Nanobody variants against the PH domain of rat PH and SEC7 domain-containing protein 1

Our target is the PH domain of PH and SEC7 domain-containing protein 1 from Rattus norvegicus: AVYKHGALVRKVHADPDCRKTPRGKRGWKSFHGILKGMILYLQKEEYQPGKALSEAELKNAISIHHALATRASDYSKRPHVFYLRTADWRVFLFQAPSLEQMQSWITRINVVAA

We start from this nanobody, numbered sequentially rather than by an antibody scheme: QVQLVETGGGLVQPGGSLRLSCTASGFTVGGYMMNWVRQAPGKGLEWLSSILGFSGESTYADSVKGRFTISRDNAKNTLYLQMNSLQPDDTAVYFCARGEGFGVIGEFDYWGQGTQVTVSS

Backbone model:
């Protein structure tokens, strides 16, 4: 089931294994985020139920299992930013369109990750 | 080689409408987050609206929500801002800009030269 979807802008903050996110591809990029099952998918196109994901879209997917989303209170360059820390020690920053959306993403991610 | 050119500005009476255009070259507007920003006389830059690359989802500042509509035509590689119910406070130079972020004007990487909109009786 899809728990949440909507616009997000993502930055890769830390990736100890550079194979997953090369250094040249860590800047802020906009995506349509889809939280489904234990996975946050980040795709270029809006969610379409039943449509198969491309190889690139699958590579952008992030496991939420044992992950933690927290408000990025220490990040002042953008409003409405949260961290996502994954079990494999990757750290992402996400910007949501509003405070309400940021809080909704944090809540939904952490419910799934628990 | 990236270039953005705004057109469609002009003089309009209060309550009137205008549609601004922003024609891009050197990249495809449908692949990037695109933004409208304005600068009123003697004031700083104010973010107005964004449209996400690919999905086309739109966001708006509270000051223009319900009056302004961002859109694009990927075949013409052109971004639009439809402005309705214009008031004298909407007088400004209007810019289009490319940048990945909601309202983060300082991080936009390419800007047009701007088009003047004047709302006066």

Every structure and every effect on binding here is a computed prediction, not a measurement.

1. We begin with Glu100Leu and Glu107Asp in the binder's CDR3, which are predicted to impair binding severely. In the starting design, Glu100 hydrogen-bonds to the side chain and backbone of target Ser30, while Glu107 forms a salt bridge with target Arg78. Leucine's side chain cannot hydrogen-bond, and aspartate has less reach than glutamate. Either could matter, but the variant has no reliable placement to inspect. The starting design remains the incumbent, our best so far.

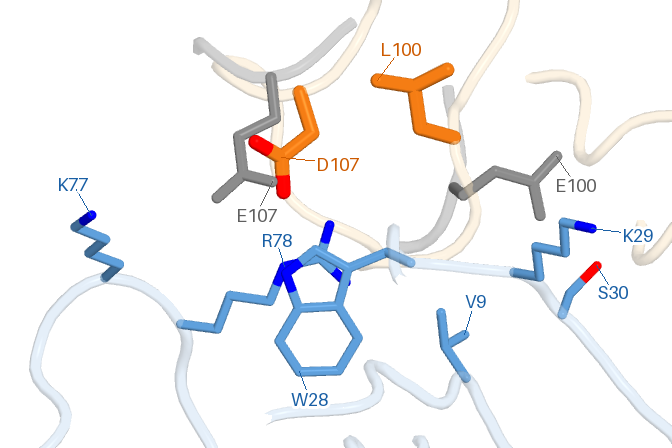
Glu100Leu and Glu107Asp are overlaid on the earlier pose, with old side chains gray, new ones orange, and target residues, including Ser30 and Arg78, blue. The close-ups each come from a single predicted structure, whose polar contacts are dashed; some don't hold up in repeat predictions, and the text doesn't count them.

2. Next we pair Glu100Leu with Gly106Glu, and predicted binding is again badly impaired. No dependable complex emerges. Binder Gly106 has no regular target contact to lose, so suspicion falls on the shared loss of Glu100, although neither step tests it alone.

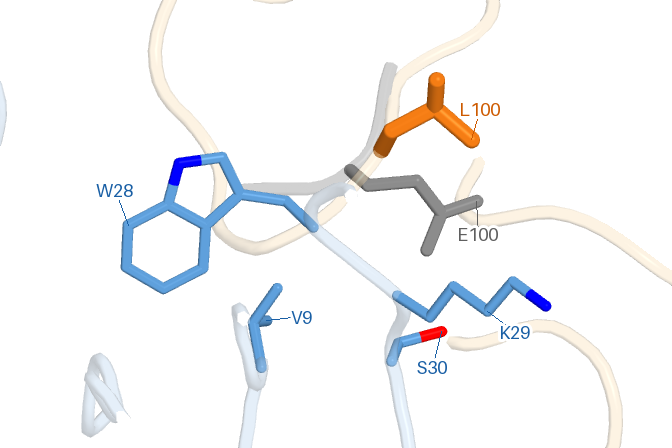
Glu100Leu is overlaid on the earlier pose beside target Val9, Trp28, Lys29 and Ser30.

3. Val29Phe in CDR1 and Phe54Ala in CDR2 are together predicted to improve binding. Binder Phe54 rests against target Lys44, and the smaller alanine meets both Lys44 and Glu45. Binder position 29 makes no lasting contact before or after. This step cannot divide the credit, and both mutations enter the new incumbent.

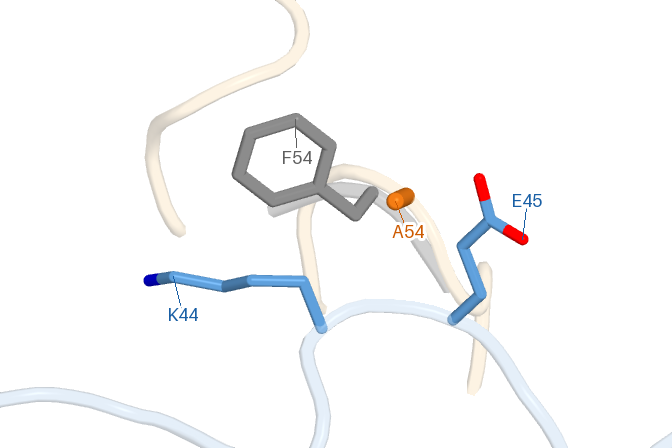
Phe54Ala is shown with target Lys44 and Glu45.

4. Now take Leu52Ala with Phe102Trp, a pair expected to impair binding. Binder Leu52 covers target strand residues Ala7, Ser30 and Phe31, whereas alanine only grazes Ala7. Tryptophan keeps the contacts of Phe102 and adds target Leu8. Elsewhere, binder Met33 leaves target Ser30, and binder Ser55 and Glu57 lose their respective hydrogen bonds to target Lys44 and His32. Removing leucine may loosen CDR2, or the larger ring may shift the binder.

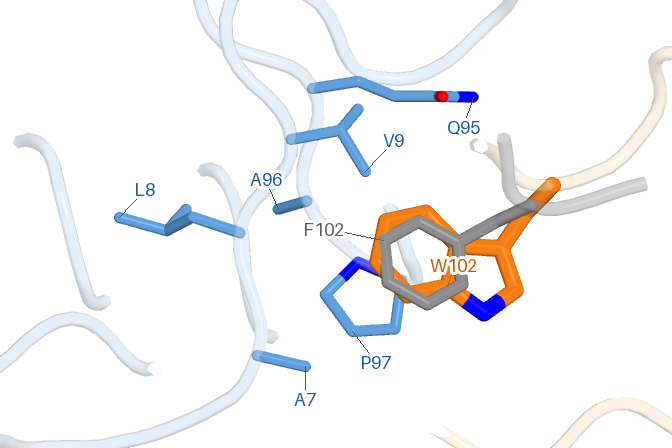
Phe102Trp appears among target Ala7, Leu8, Val9, Gln95, Ala96 and Pro97.

5. Ala54Phe alone leaves predicted binding essentially unchanged. The restored ring touches target Lys44 but gives up Glu45. Since the two side chains fare alike, the gain in step 3 probably comes from Val29Phe, for reasons the interface contacts do not reveal. The incumbent keeps Ala54.

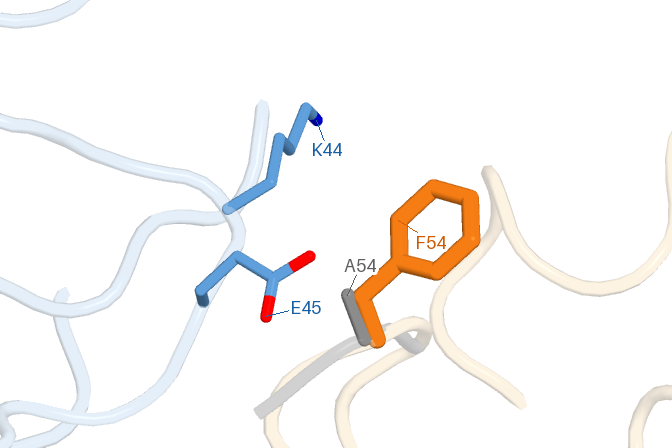
Ala54Phe is drawn beside target Lys44 and Glu45.

6. With Phe102Ile, the prediction is a severe impairment of binding. Binder Phe102 lies across a largely nonpolar target patch that includes Ala7, Val9, Ala96 and Pro97, and its backbone hydrogen-bonds to target Gln95. The isoleucine variant cannot be placed with any certainty. Being hydrophobic seems insufficient here: a short, branched side chain probably cannot cover the surface that a flat ring does.

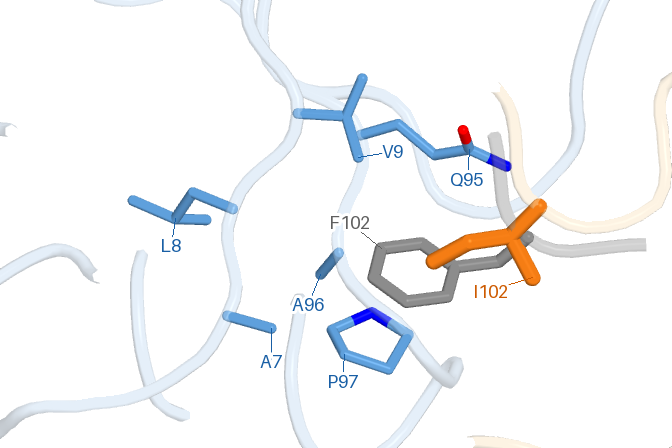
Phe102Ile is shown against target Ala7, Leu8, Val9, Gln95, Ala96 and Pro97.

7. This step combines Thr59Val and Gly101Val, and is predicted to impair binding greatly. In the incumbent, Thr59 leans on target Pro97, and Gly101 just brushes target Val9, Arg78 and Gln95. The variant finds no convincing arrangement. Valine might crowd the glycine's space or restrict the bend of CDR3, though losing threonine's hydroxyl could also contribute.

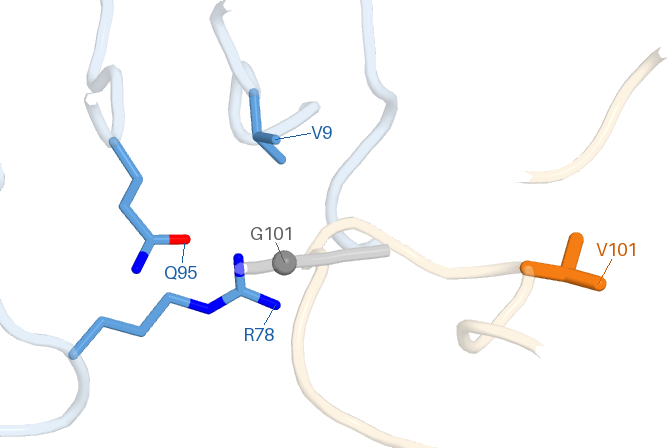
Gly101Val is superimposed on the earlier pose near target Val9, Arg78 and Gln95.

8. Glu57Asp shortens a CDR2 side chain by one carbon and is predicted to improve binding. Aspartate keeps the hydrogen bonds to target His32 and the Ala7 backbone, and now nestles against His32 instead of Gly6. The shorter acid may fit these strands more snugly. The gain comes even as binder Ala54 and Ser55 ease away from target Lys44 and Glu46, and Asp57 joins the incumbent.

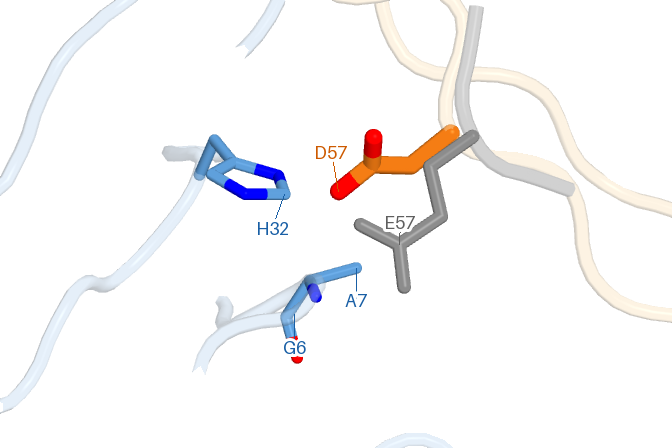
Glu57Asp appears with target Gly6, Ala7 and His32.

9. Ala54Phe returns alongside Asp57Tyr, and modelled binding is impaired. Phe54 contacts target Lys44 and Glu45. Tyr57 lies against target Ala7 and Pro97 without the aspartate's hydrogen bonds, and binder Leu52 loses target Ser30. Because Ala54Phe was neutral earlier, tyrosine is the likelier cause, its new packing apparently a poor exchange for those bonds.

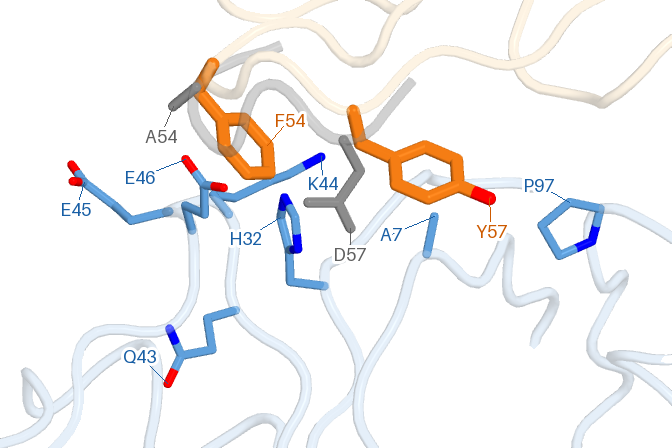
Asp57Tyr and Ala54Phe are shown with target residues including Ala7, His32, Lys44, Glu45 and Pro97.

10. Leu52His with Asp57Val is predicted to impair binding sharply. His52 hydrogen-bonds to the target backbone at Leu8 and Phe31, binder Gly31 gains a backbone hydrogen bond to target Lys44, and binder Ala54 meets target Glu45. However, His52 lets go of target Ser30, and Val57 loses the bonds to target Ala7 and His32. New hydrogen bonds need not repay lost ones, perhaps because burying a polar group costs it its contact with water.

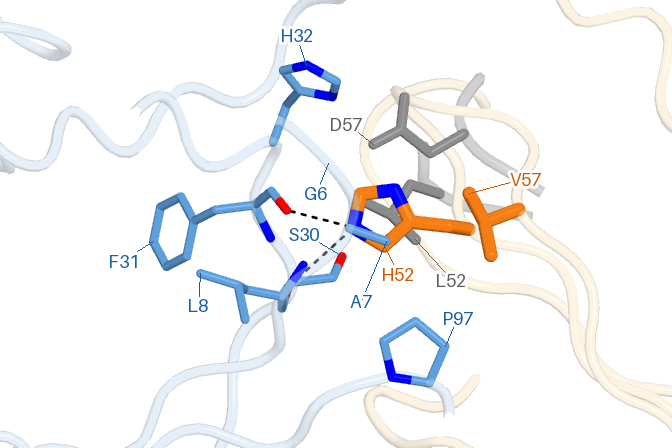
Leu52His and Asp57Val appear among target residues including Ala7, Leu8, Ser30, Phe31 and His32.

11. For Met33Val plus Asp57Ile, we see a large predicted impairment. Binder Met33 only skims target Val9 and Ser30 in the incumbent, while Asp57 supplies hydrogen bonds that an isoleucine side chain cannot. That fits the preceding steps, but without a trustworthy structure or separate tests we cannot exclude a role for Met33Val.

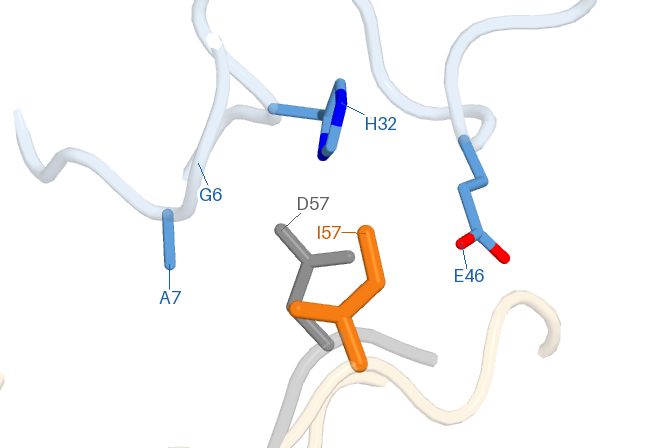
Asp57Ile is drawn with target Gly6, Ala7, His32 and Glu46.

12. The single mutation Glu107Arg is expected to impair binding heavily. It replaces the salt-bridge partner of target Arg78 with another positive charge, and no well-defined complex results. Lost attraction, possibly compounded by repulsion, is the natural reading.

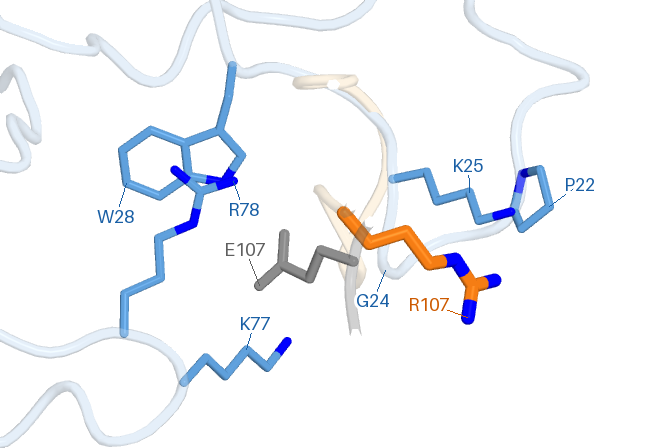
Glu107Arg is overlaid on the earlier pose near target residues including Lys25, Trp28, Lys77 and Arg78.

13. Gly30Arg and Ala54Arg come next, and the pair improves predicted binding. Where Ala54 makes only glancing contact, Arg54 settles against target loop residues Lys44 and Glu45. A long, positive side chain may suit a loop carrying Glu45 and Glu46, although no salt bridge appears. Binder position 30 has no consistent target contact as either residue, but could act indirectly. We carry both arginines into the incumbent without knowing which helps.

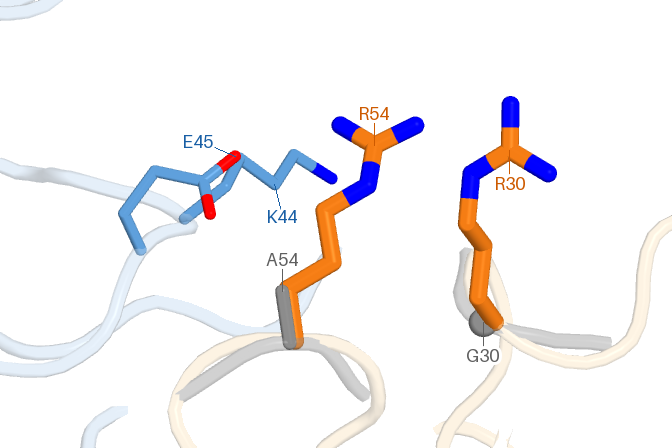
Ala54Arg and Gly30Arg are shown with target Lys44 and Glu45.

14. Together, Thr59Ala and Gly101Arg are predicted to impair binding drastically. Alanine trims the side chain that meets target Pro97, while arginine adds bulk and positive charge near target Arg78. The variant's position on the target is unresolved. As in step 7, binder position 101 may need glycine, but Thr59 changes too, so the cause stays open.

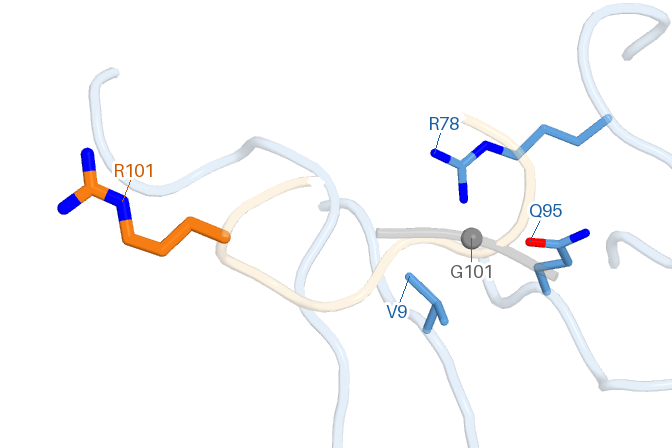
Gly101Arg is superimposed on the earlier pose beside target Val9, Arg78 and Gln95.

15. When we combine Arg54Tyr and Asp57Asn, computed binding is strongly impaired. Tyr54 still touches target Lys44 and Glu45. Asn57 keeps target Ala7 but loses both packing and hydrogen bonding with His32, and binder Leu52 parts from target Phe31. Asparagine is about the size of aspartate, which suggests that the acid group matters, though losing arginine's charge may also count.

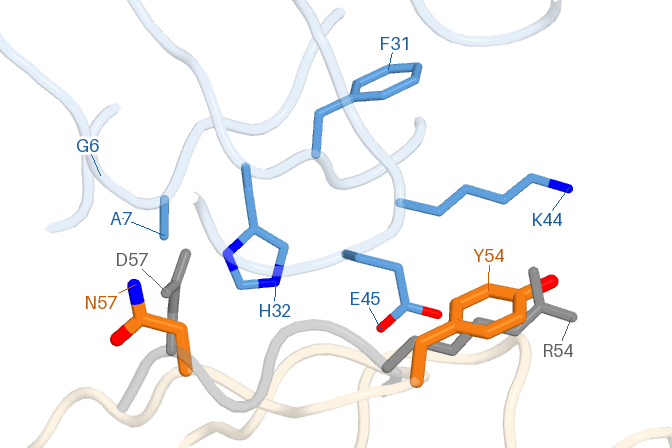
Asp57Asn and Arg54Tyr appear with target residues including Ala7, Phe31, His32, Lys44 and Glu45.

16. Glu100Asp, another shortening by one carbon, is predicted to impair binding. Asp100 touches target Trp28 and Lys29 and retains hydrogen bonds to target Ser30 and, through its own backbone, Arg78. What disappears is the bond to the Ser30 backbone, which probably requires glutamate's reach. The incumbent keeps Glu100.

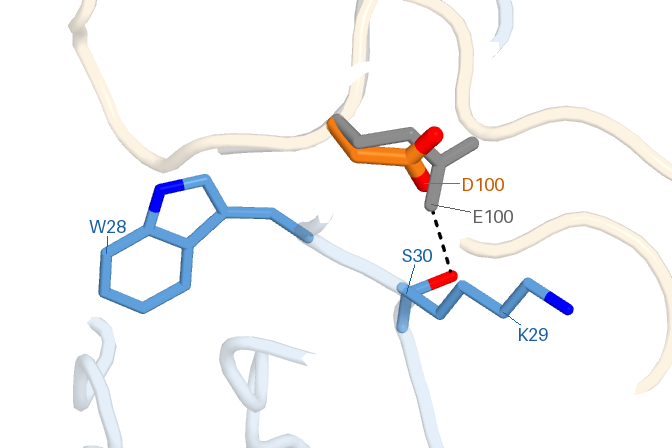
Glu100Asp is shown beside target Trp28, Lys29 and Ser30.

The best design in the series is the incumbent from step 13: QVQLVETGGGLVQPGGSLRLSCTASGFTFRGYMMNWVRQAPGKGLEWLSSILGRSGDSTYADSVKGRFTISRDNAKNTLYLQMNSLQPDDTAVYFCARGEGFGVIGEFDYWGQGTQVTVSS

Relative to the start, it carries Val29Phe, Gly30Arg, Phe54Arg and Glu57Asp. Together these are predicted to improve binding greatly, although the modelled interface is only moderately certain.

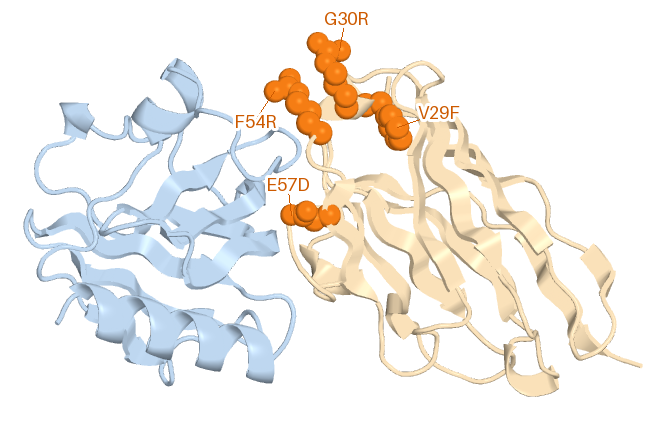
The whole final complex has the target in pale blue, the binder in pale orange, and side chains that differ from the start as orange spheres.

So what does this target want? In the binder's CDR3, the predictions favor phenylalanine at 102 over the target patch around Val9 and Pro97, glutamate at 100 to reach the target's Ser30 backbone, and glutamate at 107 to pair with target Arg78, which binder Val104 also touches. In CDR2, they favor aspartate at 57 against target His32, with leucine at 52 lying across the target strands. Binder position 54 is more tolerant, and the best design has arginine there, along with Phe29 and Arg30 outside the contact surface.

The predictions argue against isoleucine at binder position 102, a shorter acid at 100 and a positive charge at 107. They also discourage replacing Leu52, Thr59 or Gly101, or removing the acid at 57, though that evidence comes from paired mutations. Above all, they favor matching each acid's length to its site: short at 57 and long at 100.